A minibinder against aspartate-semialdehyde dehydrogenase

The target was aspartate-semialdehyde dehydrogenase from Mycolicibacterium psychrotolerans: MYVDEDSSPVRVALIGCTGLLGDVIASSLRAEPGLMVVASVPLLASDSDIAALDADIVVWNAADEQRIAEWLNGYVPTSRVLAITTDGQGAALWELIPHRIELGALSPQSLVETIRGARVGPS

The starting design was an 85-residue minibinder: SNNLEDIKMIEKLEKEAKELMKGYKKVVAESGLVSRKFLSLAWEINGIRESKKLSDEEKVKKAKEKIDELKDALAELIEEKKRRQ

Predicted complex (target, then binder):
Amino acid sequence: MYVDEDSSPVRVALIGCTGLLGDVIASSLRAEPGLMVVASVPLLASDSDIAALDADIVVWNAADEQRIAEWLNGYVPTSRVLAITTDGQGAALWELIPHRIELGALSPQSLVETIRGARVGPS
Amino acid sequence: SNNLEDIKMIEKLEKEAKELMKGYKKVVAESGLVSRKFLSLAWEINGIRESKKLSDEEKVKKAKEKIDELKDALAELIEEKKRRQ
């Protein structure tokens, strides 16, 4: 039988996955080949402890999206965050991905215009 | 009101789903067998209480139907466990 020996599983950390929904999330992920639940921590876990988890994606149940945004900004993790909100009725995927835009040759004017478009924080 | 009785029934049915989930986890722990059907149904049941689209009466009806399906899915998994020893 052929086995894909070169693919590593996607490493998943769980935040606050308790109760019925939390159990279903955890059980669903553990049932899937190619996924590995490497950690499960409570909602009260510190942001630094969460940042130290060795995960490709953090599944954050009962998500406080302001906390997630601050965590991403403060720790700049390589992990994506799957935020589960509204007791499972909503979800959002958060990521920090390098974004390279090819601009080609510049002029003094396009240099200035490009720099003016850069801002701190979301708009 | 009749709405309050429906809300209490929904909560009771969700509690029943939690007990079935405990039974499922036990079967998985003892056998390694999994059921995506069971998990999909459990996910649906969790969502019924929080729905903004369903009346409370509709929630009770849907939850009862899904609980019956959840019980059946668990029974199927238990039978498969017995067959495999």

The site centred on a target helix bearing hydrophobic Leu20, Leu21, Val24, Ile25 and Ala31 alongside polar Asp23, Ser27 and Ser28. Loops supplied Glu32 and the stretch from Thr86 to Gln89, including acidic Asp87. The binder met this surface with its first two helices. All structures and outcomes here were computationally predicted rather than measured. Each candidate was made from, and compared with, the best design so far, the incumbent.

We began with Lys18Arg + Lys25Arg + Val34Leu. The two first-helix lysines touched target Leu20 and Asp23, respectively, and the loop valine met Ala31. Predicted binding was weaker. The Asp23 salt bridge and Ala31 contact survived, but Arg18 shifted to target Gly19 and binder Met21 lost Leu20, suggesting poorer cover for that leucine.

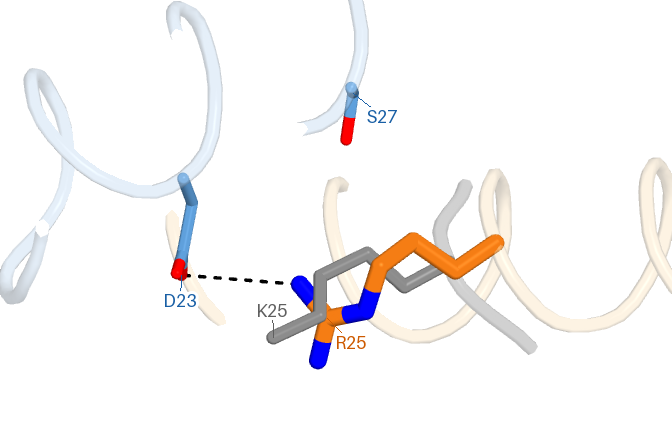
Lys25Arg is shown near target Asp23 and Ser27, with the old side chain gray, the new one orange and target residues blue. These views use one predicted model apiece and draw its polar contacts as dashes; the description keeps to bonds found in a majority of the models.

Ala17Val + Lys18Trp + Tyr24Gln altered the first helix, where the alanine grazed target Leu20, the lysine rested on it, and the tyrosine brushed Ser27. Predicted affinity was far lower. No reliable binding arrangement emerged, so crowding near Leu20 was only a possible explanation.

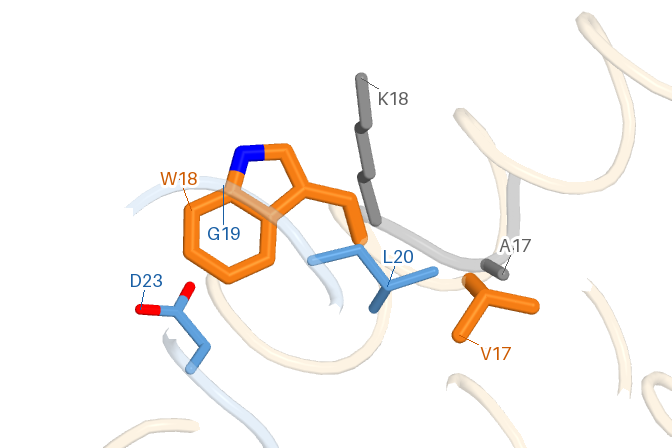
Lys18Trp and Ala17Val are overlaid on the earlier pose, beside target Gly19, Leu20 and Asp23.

On the second helix, Leu39Glu + Ala42Met + Glu50Met replaced a leucine lying against target Ser27 and Ser28, an alanine just reaching Val24, and a glutamate beside Asp87. The predicted loss was large, and the binder could not be placed confidently. Burying a charge at position 39 may have contributed.

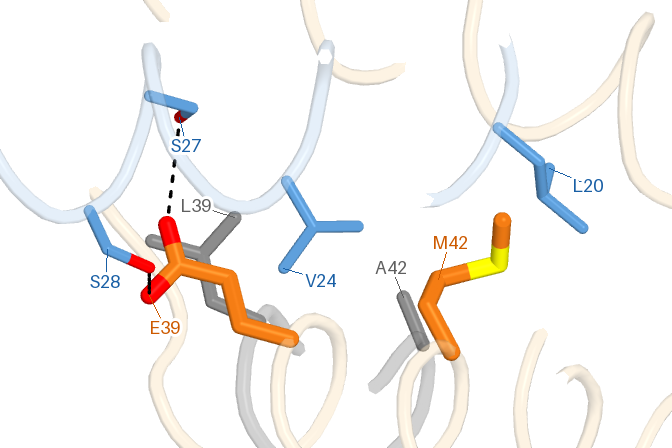
Leu39Glu and Ala42Met appear with target Leu20, Val24, Ser27 and Ser28.

Next came Glu14Phe, at a first-helix position that scarcely reached target Leu20. Predicted affinity was higher, and this candidate became the incumbent. The new ring packed against Leu20, probably shielding its hydrocarbon surface from water better than a charged glutamate could.

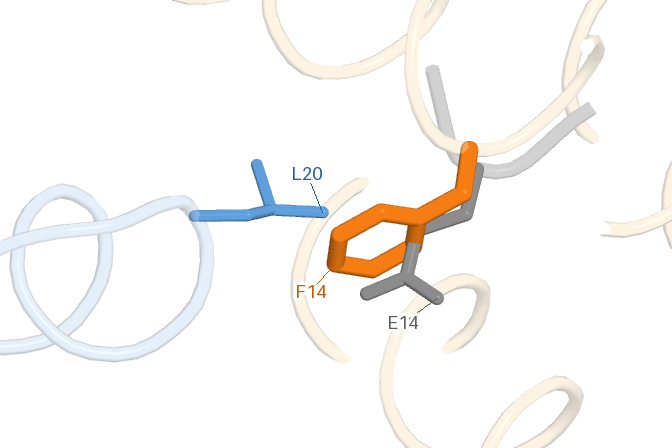
Glu14Phe is shown beside target Leu20.

Ala17Lys replaced a small side chain that lightly touched the same leucine. The result was a much poorer predicted binder, with no dependable placement. As a lone change, it suggested that position 17 could not accommodate lysine's length, its charge, or both.

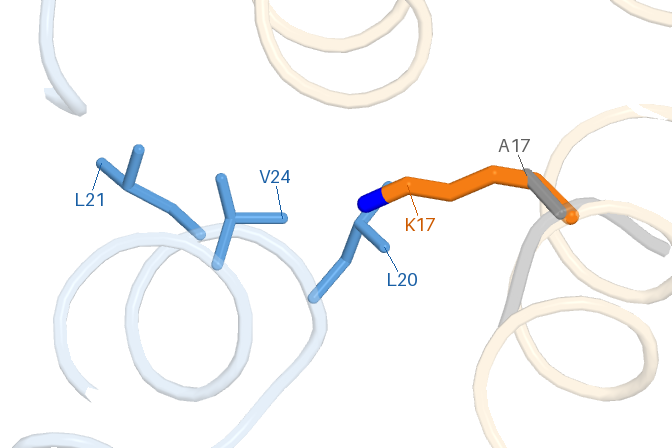
Ala17Lys is overlaid on the earlier pose, near target Leu20, Leu21 and Val24.

In Ser40Asp + Glu50Tyr + Ile67Val, only the glutamate had steady target contacts, lying against Gln89 and the similarly charged Asp87. Predicted binding was stronger, and all three changes were carried forward. Tyr50 packed against both residues, while the other two positions stayed out of contact. Relief of charge repulsion was a plausible reason, though this candidate alone could not establish it.

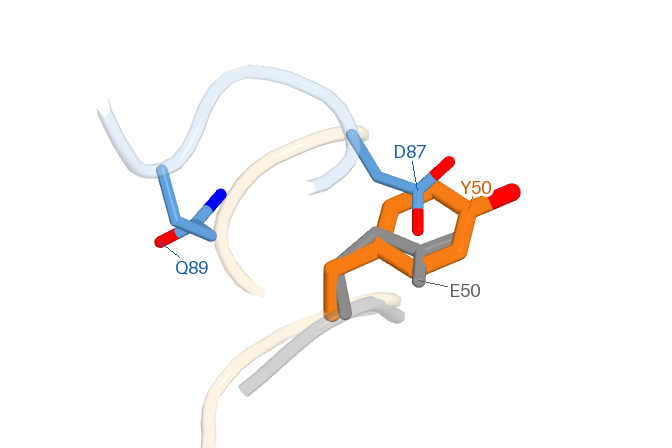
Glu50Tyr appears with target Asp87 and Gln89.

Ala17Met + Val34Phe + Gly47Ser enlarged the alanine bordering target Leu20, the valine on Ala31 and a glycine grazing Gln89. Together they were expected to reduce affinity sharply. Met17 packed against Leu20, Phe34 kept Ala31, and some contacts formed elsewhere. However, binder Trp43 and Asn46 lost target Leu21, and Leu39 lost Ser28, as though the added bulk had displaced the second helix.

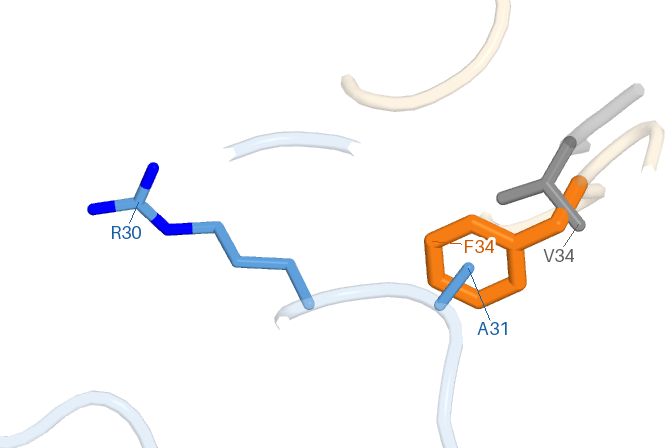
Val34Phe is shown with target Arg30 and Ala31.

Val34Phe + Asn46Tyr + Tyr50Arg followed. The valine touched target Ala31, the asparagine met Leu21 and hydrogen-bonded to the Asp87 backbone, and the tyrosine covered Asp87 and Gln89. Predicted binding was far weaker. Tyr46 reached Leu20, Leu21 and Asp87, and Arg50 formed a salt bridge with Asp87, but these apparently could not make up for the lost backbone bond and Tyr50 packing.

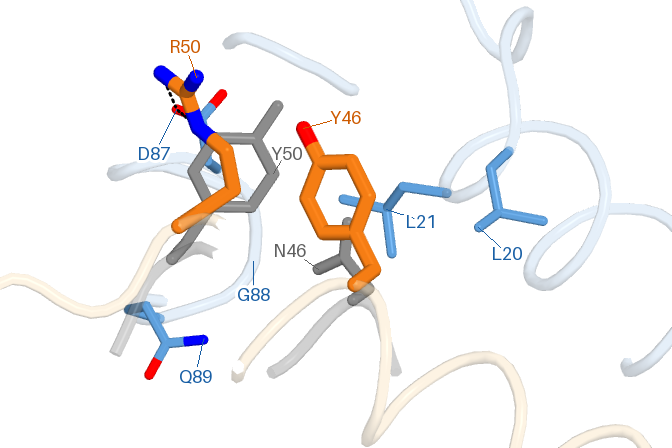
Asn46Tyr and Tyr50Arg appear among target Leu20, Leu21, Asp87, Gly88 and Gln89.

Arg36Asp reversed the charge of a second-helix residue that formed a salt bridge with target Glu32. Predicted affinity was essentially unchanged, and the incumbent stayed. Asp36 made no steady contact and binder Val34 lost Ala31, implying that this edge of the interface contributed little.

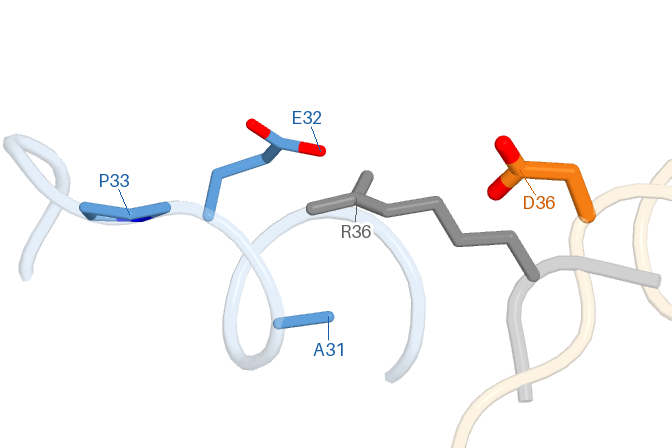
Arg36Asp is shown near target Ala31, Glu32 and Pro33.

Ala17Glu + Ile45Asp + Tyr50Phe changed two residues skimming target Leu20, plus the tyrosine on Asp87 and Gln89. A large predicted loss followed. Phe50 kept Asp87 and made a backbone hydrogen bond to Gln89, but Glu17 only grazed Leu20 and Asp45 lost contact. Two carboxylates probably suited that hydrophobic neighbourhood poorly.

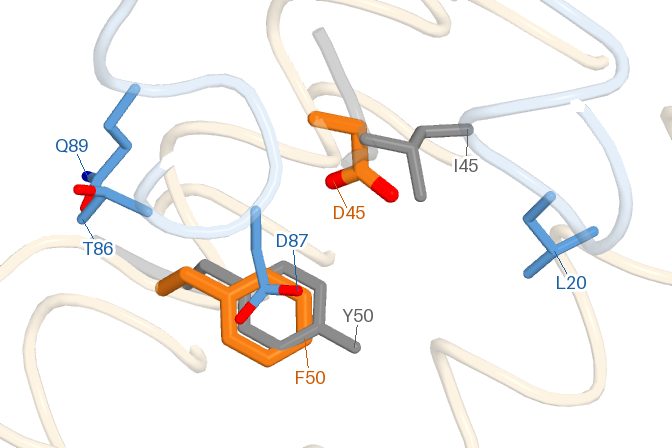
Tyr50Phe and Ile45Asp appear with target Leu20, Thr86, Asp87 and Gln89.

Met21Tyr + Lys25Asn + Arg36His replaced the methionine spanning target Leu20, Asp23 and Val24, along with the salt-bridge partners of Asp23 and Glu32. Predicted affinity was much lower, and no convincing complex formed. Since Arg36 had proved dispensable, suspicion fell mainly on losing the flexible methionine or the lysine's charge.

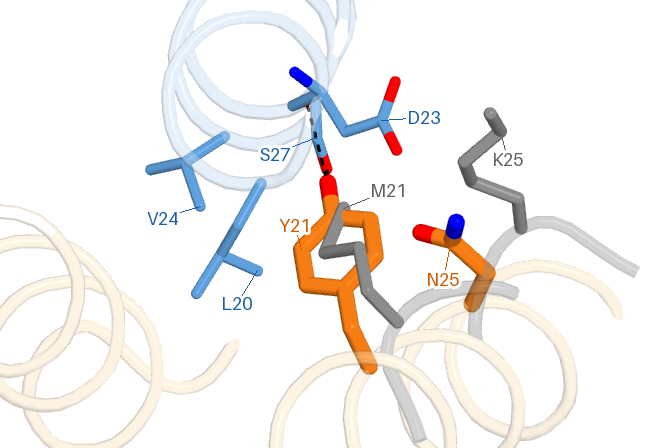
Met21Tyr and Lys25Asn are shown with target Leu20, Asp23, Val24 and Ser27.

In Lys18Asn + Ala42Asn + Asn46Gln, the lysine had brushed target Leu20, the alanine had bordered Leu20 and Val24, and the asparagine had held Leu21 and the Asp87 backbone. This was a far poorer predicted binder, too uncertainly placed for contacts to be read. A polar group at 42 or an overlong amide at 46 might have been responsible.

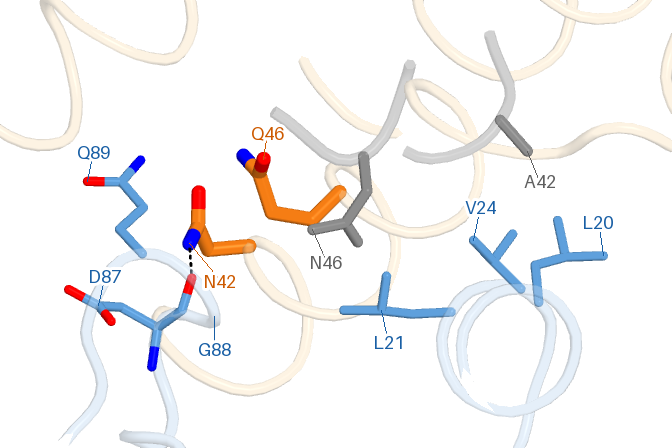
Asn46Gln and Ala42Asn appear near target Leu20, Leu21, Val24 and Asp87 through Gln89.

Tyr50Glu exchanged the ring on target Asp87 and Gln89 for the original glutamate. Predicted binding was weaker. Negative charge again sat beside Asp87, and the Gln89 contact disappeared. This isolated reversal supported a role for Tyr50 in the earlier predicted gain, probably through packing without repulsion.

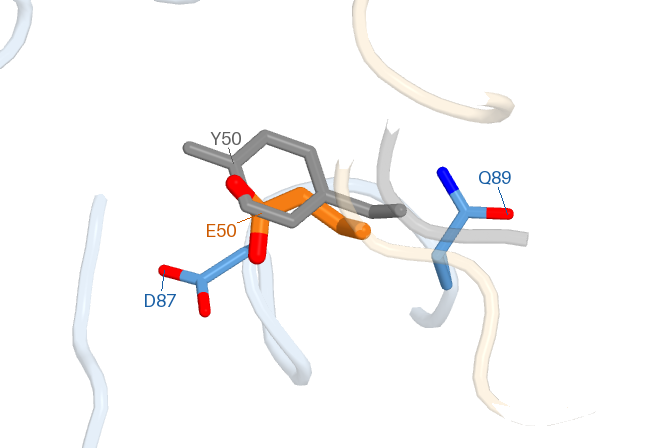
Tyr50Glu is shown beside target Asp87 and Gln89.

Ala17Asp + Val34Ile + Leu39Ser altered the alanine near target Leu20, the valine on Ala31, and the leucine across Val24, Ser27 and Ser28. The combination was expected to reduce affinity greatly, and gave no trustworthy pose. Charge at 17 and lost hydrophobic bulk at 39 were both plausible causes.

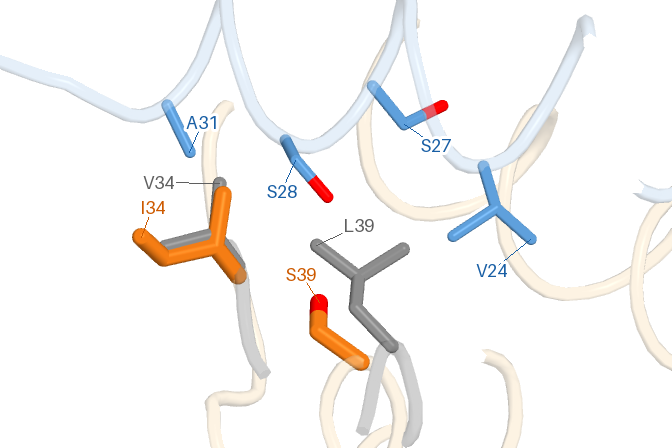
Leu39Ser and Val34Ile are overlaid on the earlier pose, with target Val24, Ser27, Ser28 and Ala31.

Tyr50Arg, now alone, put a positive side chain where the ring met target Asp87 and Gln89. Predicted affinity was far lower. Arginine touched Asp87 without a salt bridge, and binder Lys25 lost its packing against Asp23. With both charges faring worse than tyrosine, the position seemed to prefer a neutral ring.

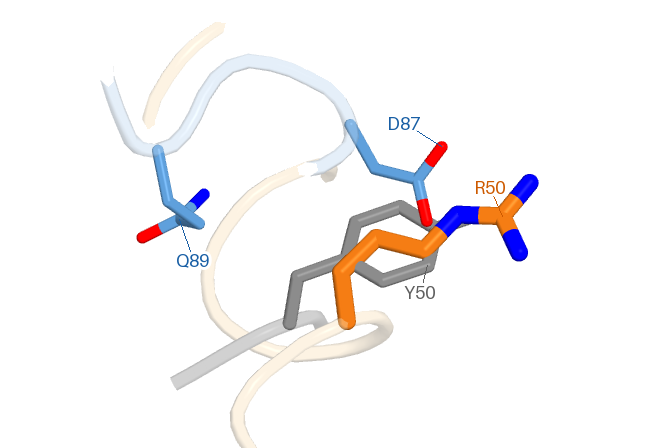
Tyr50Arg appears with target Asp87 and Gln89.

Arg36Tyr + Arg49Tyr + Ala63Leu replaced the salt-bridge partner of target Glu32 and two residues, on the second and third helices, without steady target contacts. The changes brought a predicted gain and all entered the incumbent. Tyr36 hydrogen-bonded to Glu32, while Tyr49 and Leu63 remained off the interface. The contacts did not reveal which change helped.

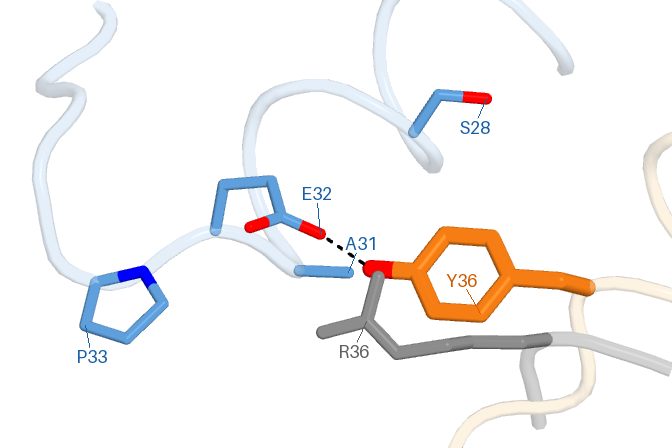
Arg36Tyr is shown with target Ser28, Ala31, Glu32 and Pro33.

Gly47Val added a side chain where the second helix only brushed target Asp87 and Gln89. Predicted binding was about the same, so the incumbent kept glycine. Valine packed against Gln89, but a hydrophobic contact with that polar residue apparently offered little.

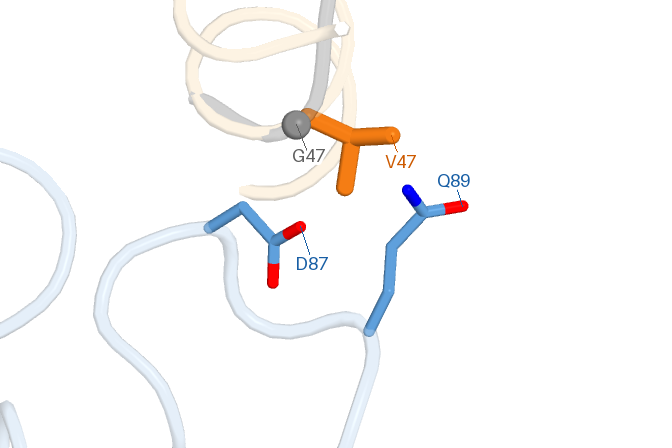
Gly47Val appears beside target Asp87 and Gln89.

Phe14Arg + Leu39Lys + Ile45Val changed the phenylalanine and isoleucine, both now resting on target Leu20, and the leucine covering Val24, Ser27 and Ser28. Predicted binding was much weaker. Val45 kept Leu20, but Arg14 lost contact, Lys39 retained only Val24, and binder Val34 left Ala31. Exchanging hydrophobic packing for charges was the likely cost.

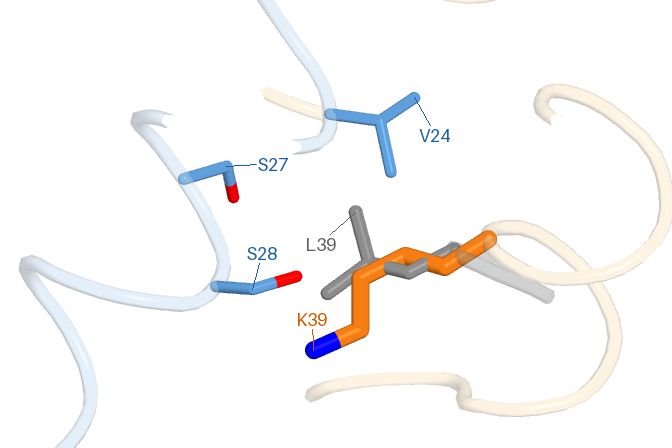
Leu39Lys is shown with target Val24, Ser27 and Ser28.

Phe14Val + Ala17Arg + Ala42Gln replaced the ring on target Leu20 and two alanines grazing it, with Ala42 also near Val24. The predicted loss was large. Arg17 reached Leu20 and Gln42 met Val24, but Val14 made no steady contact. Binder Leu39 lost Val24 and Ser28, and Trp43 traded its hydrogen bond to the target Gly88 backbone for one to Ser28. The longer side chains may have pushed the interface out of alignment.

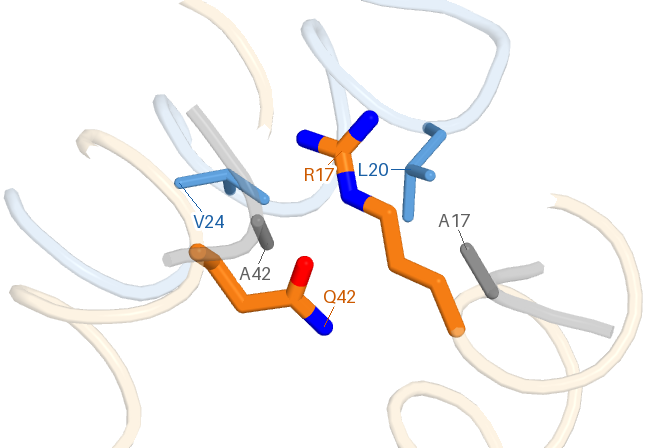
Ala42Gln and Ala17Arg appear with target Leu20 and Val24.

The best design overall, a far better predicted binder than the start, carried Glu14Phe + Arg36Tyr + Ser40Asp + Arg49Tyr + Glu50Tyr + Ala63Leu + Ile67Val: SNNLEDIKMIEKLFKEAKELMKGYKKVVAESGLVSYKFLDLAWEINGIYYSKKLSDEEKVKKLKEKVDELKDALAELIEEKKRRQ

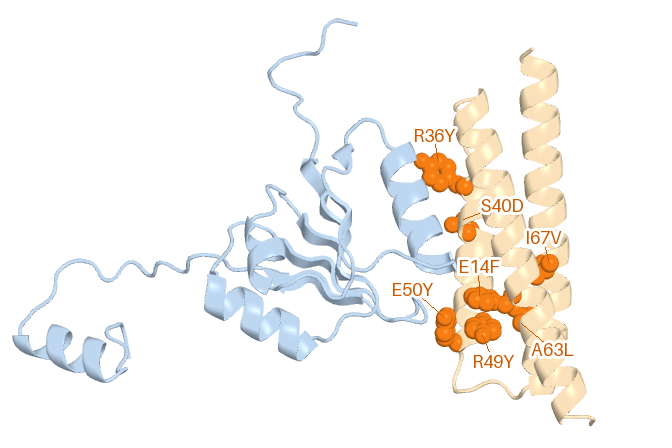
The final complex shows the target in pale blue and the binder in pale orange, with side chains that differ from the start as orange spheres.

So what did this target want? The predictions favored hydrophobic cover for its helix, with binder Phe14 and Ile45 on Leu20, and Met21, Leu39 and Trp43 around Val24. At the target's Asp87 loop, they favored neutral, aromatic Tyr50, alongside hydrogen bonds from binder Asn46 and Trp43 to the loop backbone. Binder Lys25 supplied a positive partner for target Asp23, while position 36 tolerated varied chemistry. Single changes supported Phe14 and Tyr50; the case for the other contact residues rested on structures and combined changes, and Trp43 was never varied.

The predictions also favored keeping binder positions 17 and 42 small, since every candidate enlarging either fared much worse, although only Ala17Lys was tested alone. They argued against either charge at 50, polar replacements for Leu39, and new contacts gained at the expense of the central packing.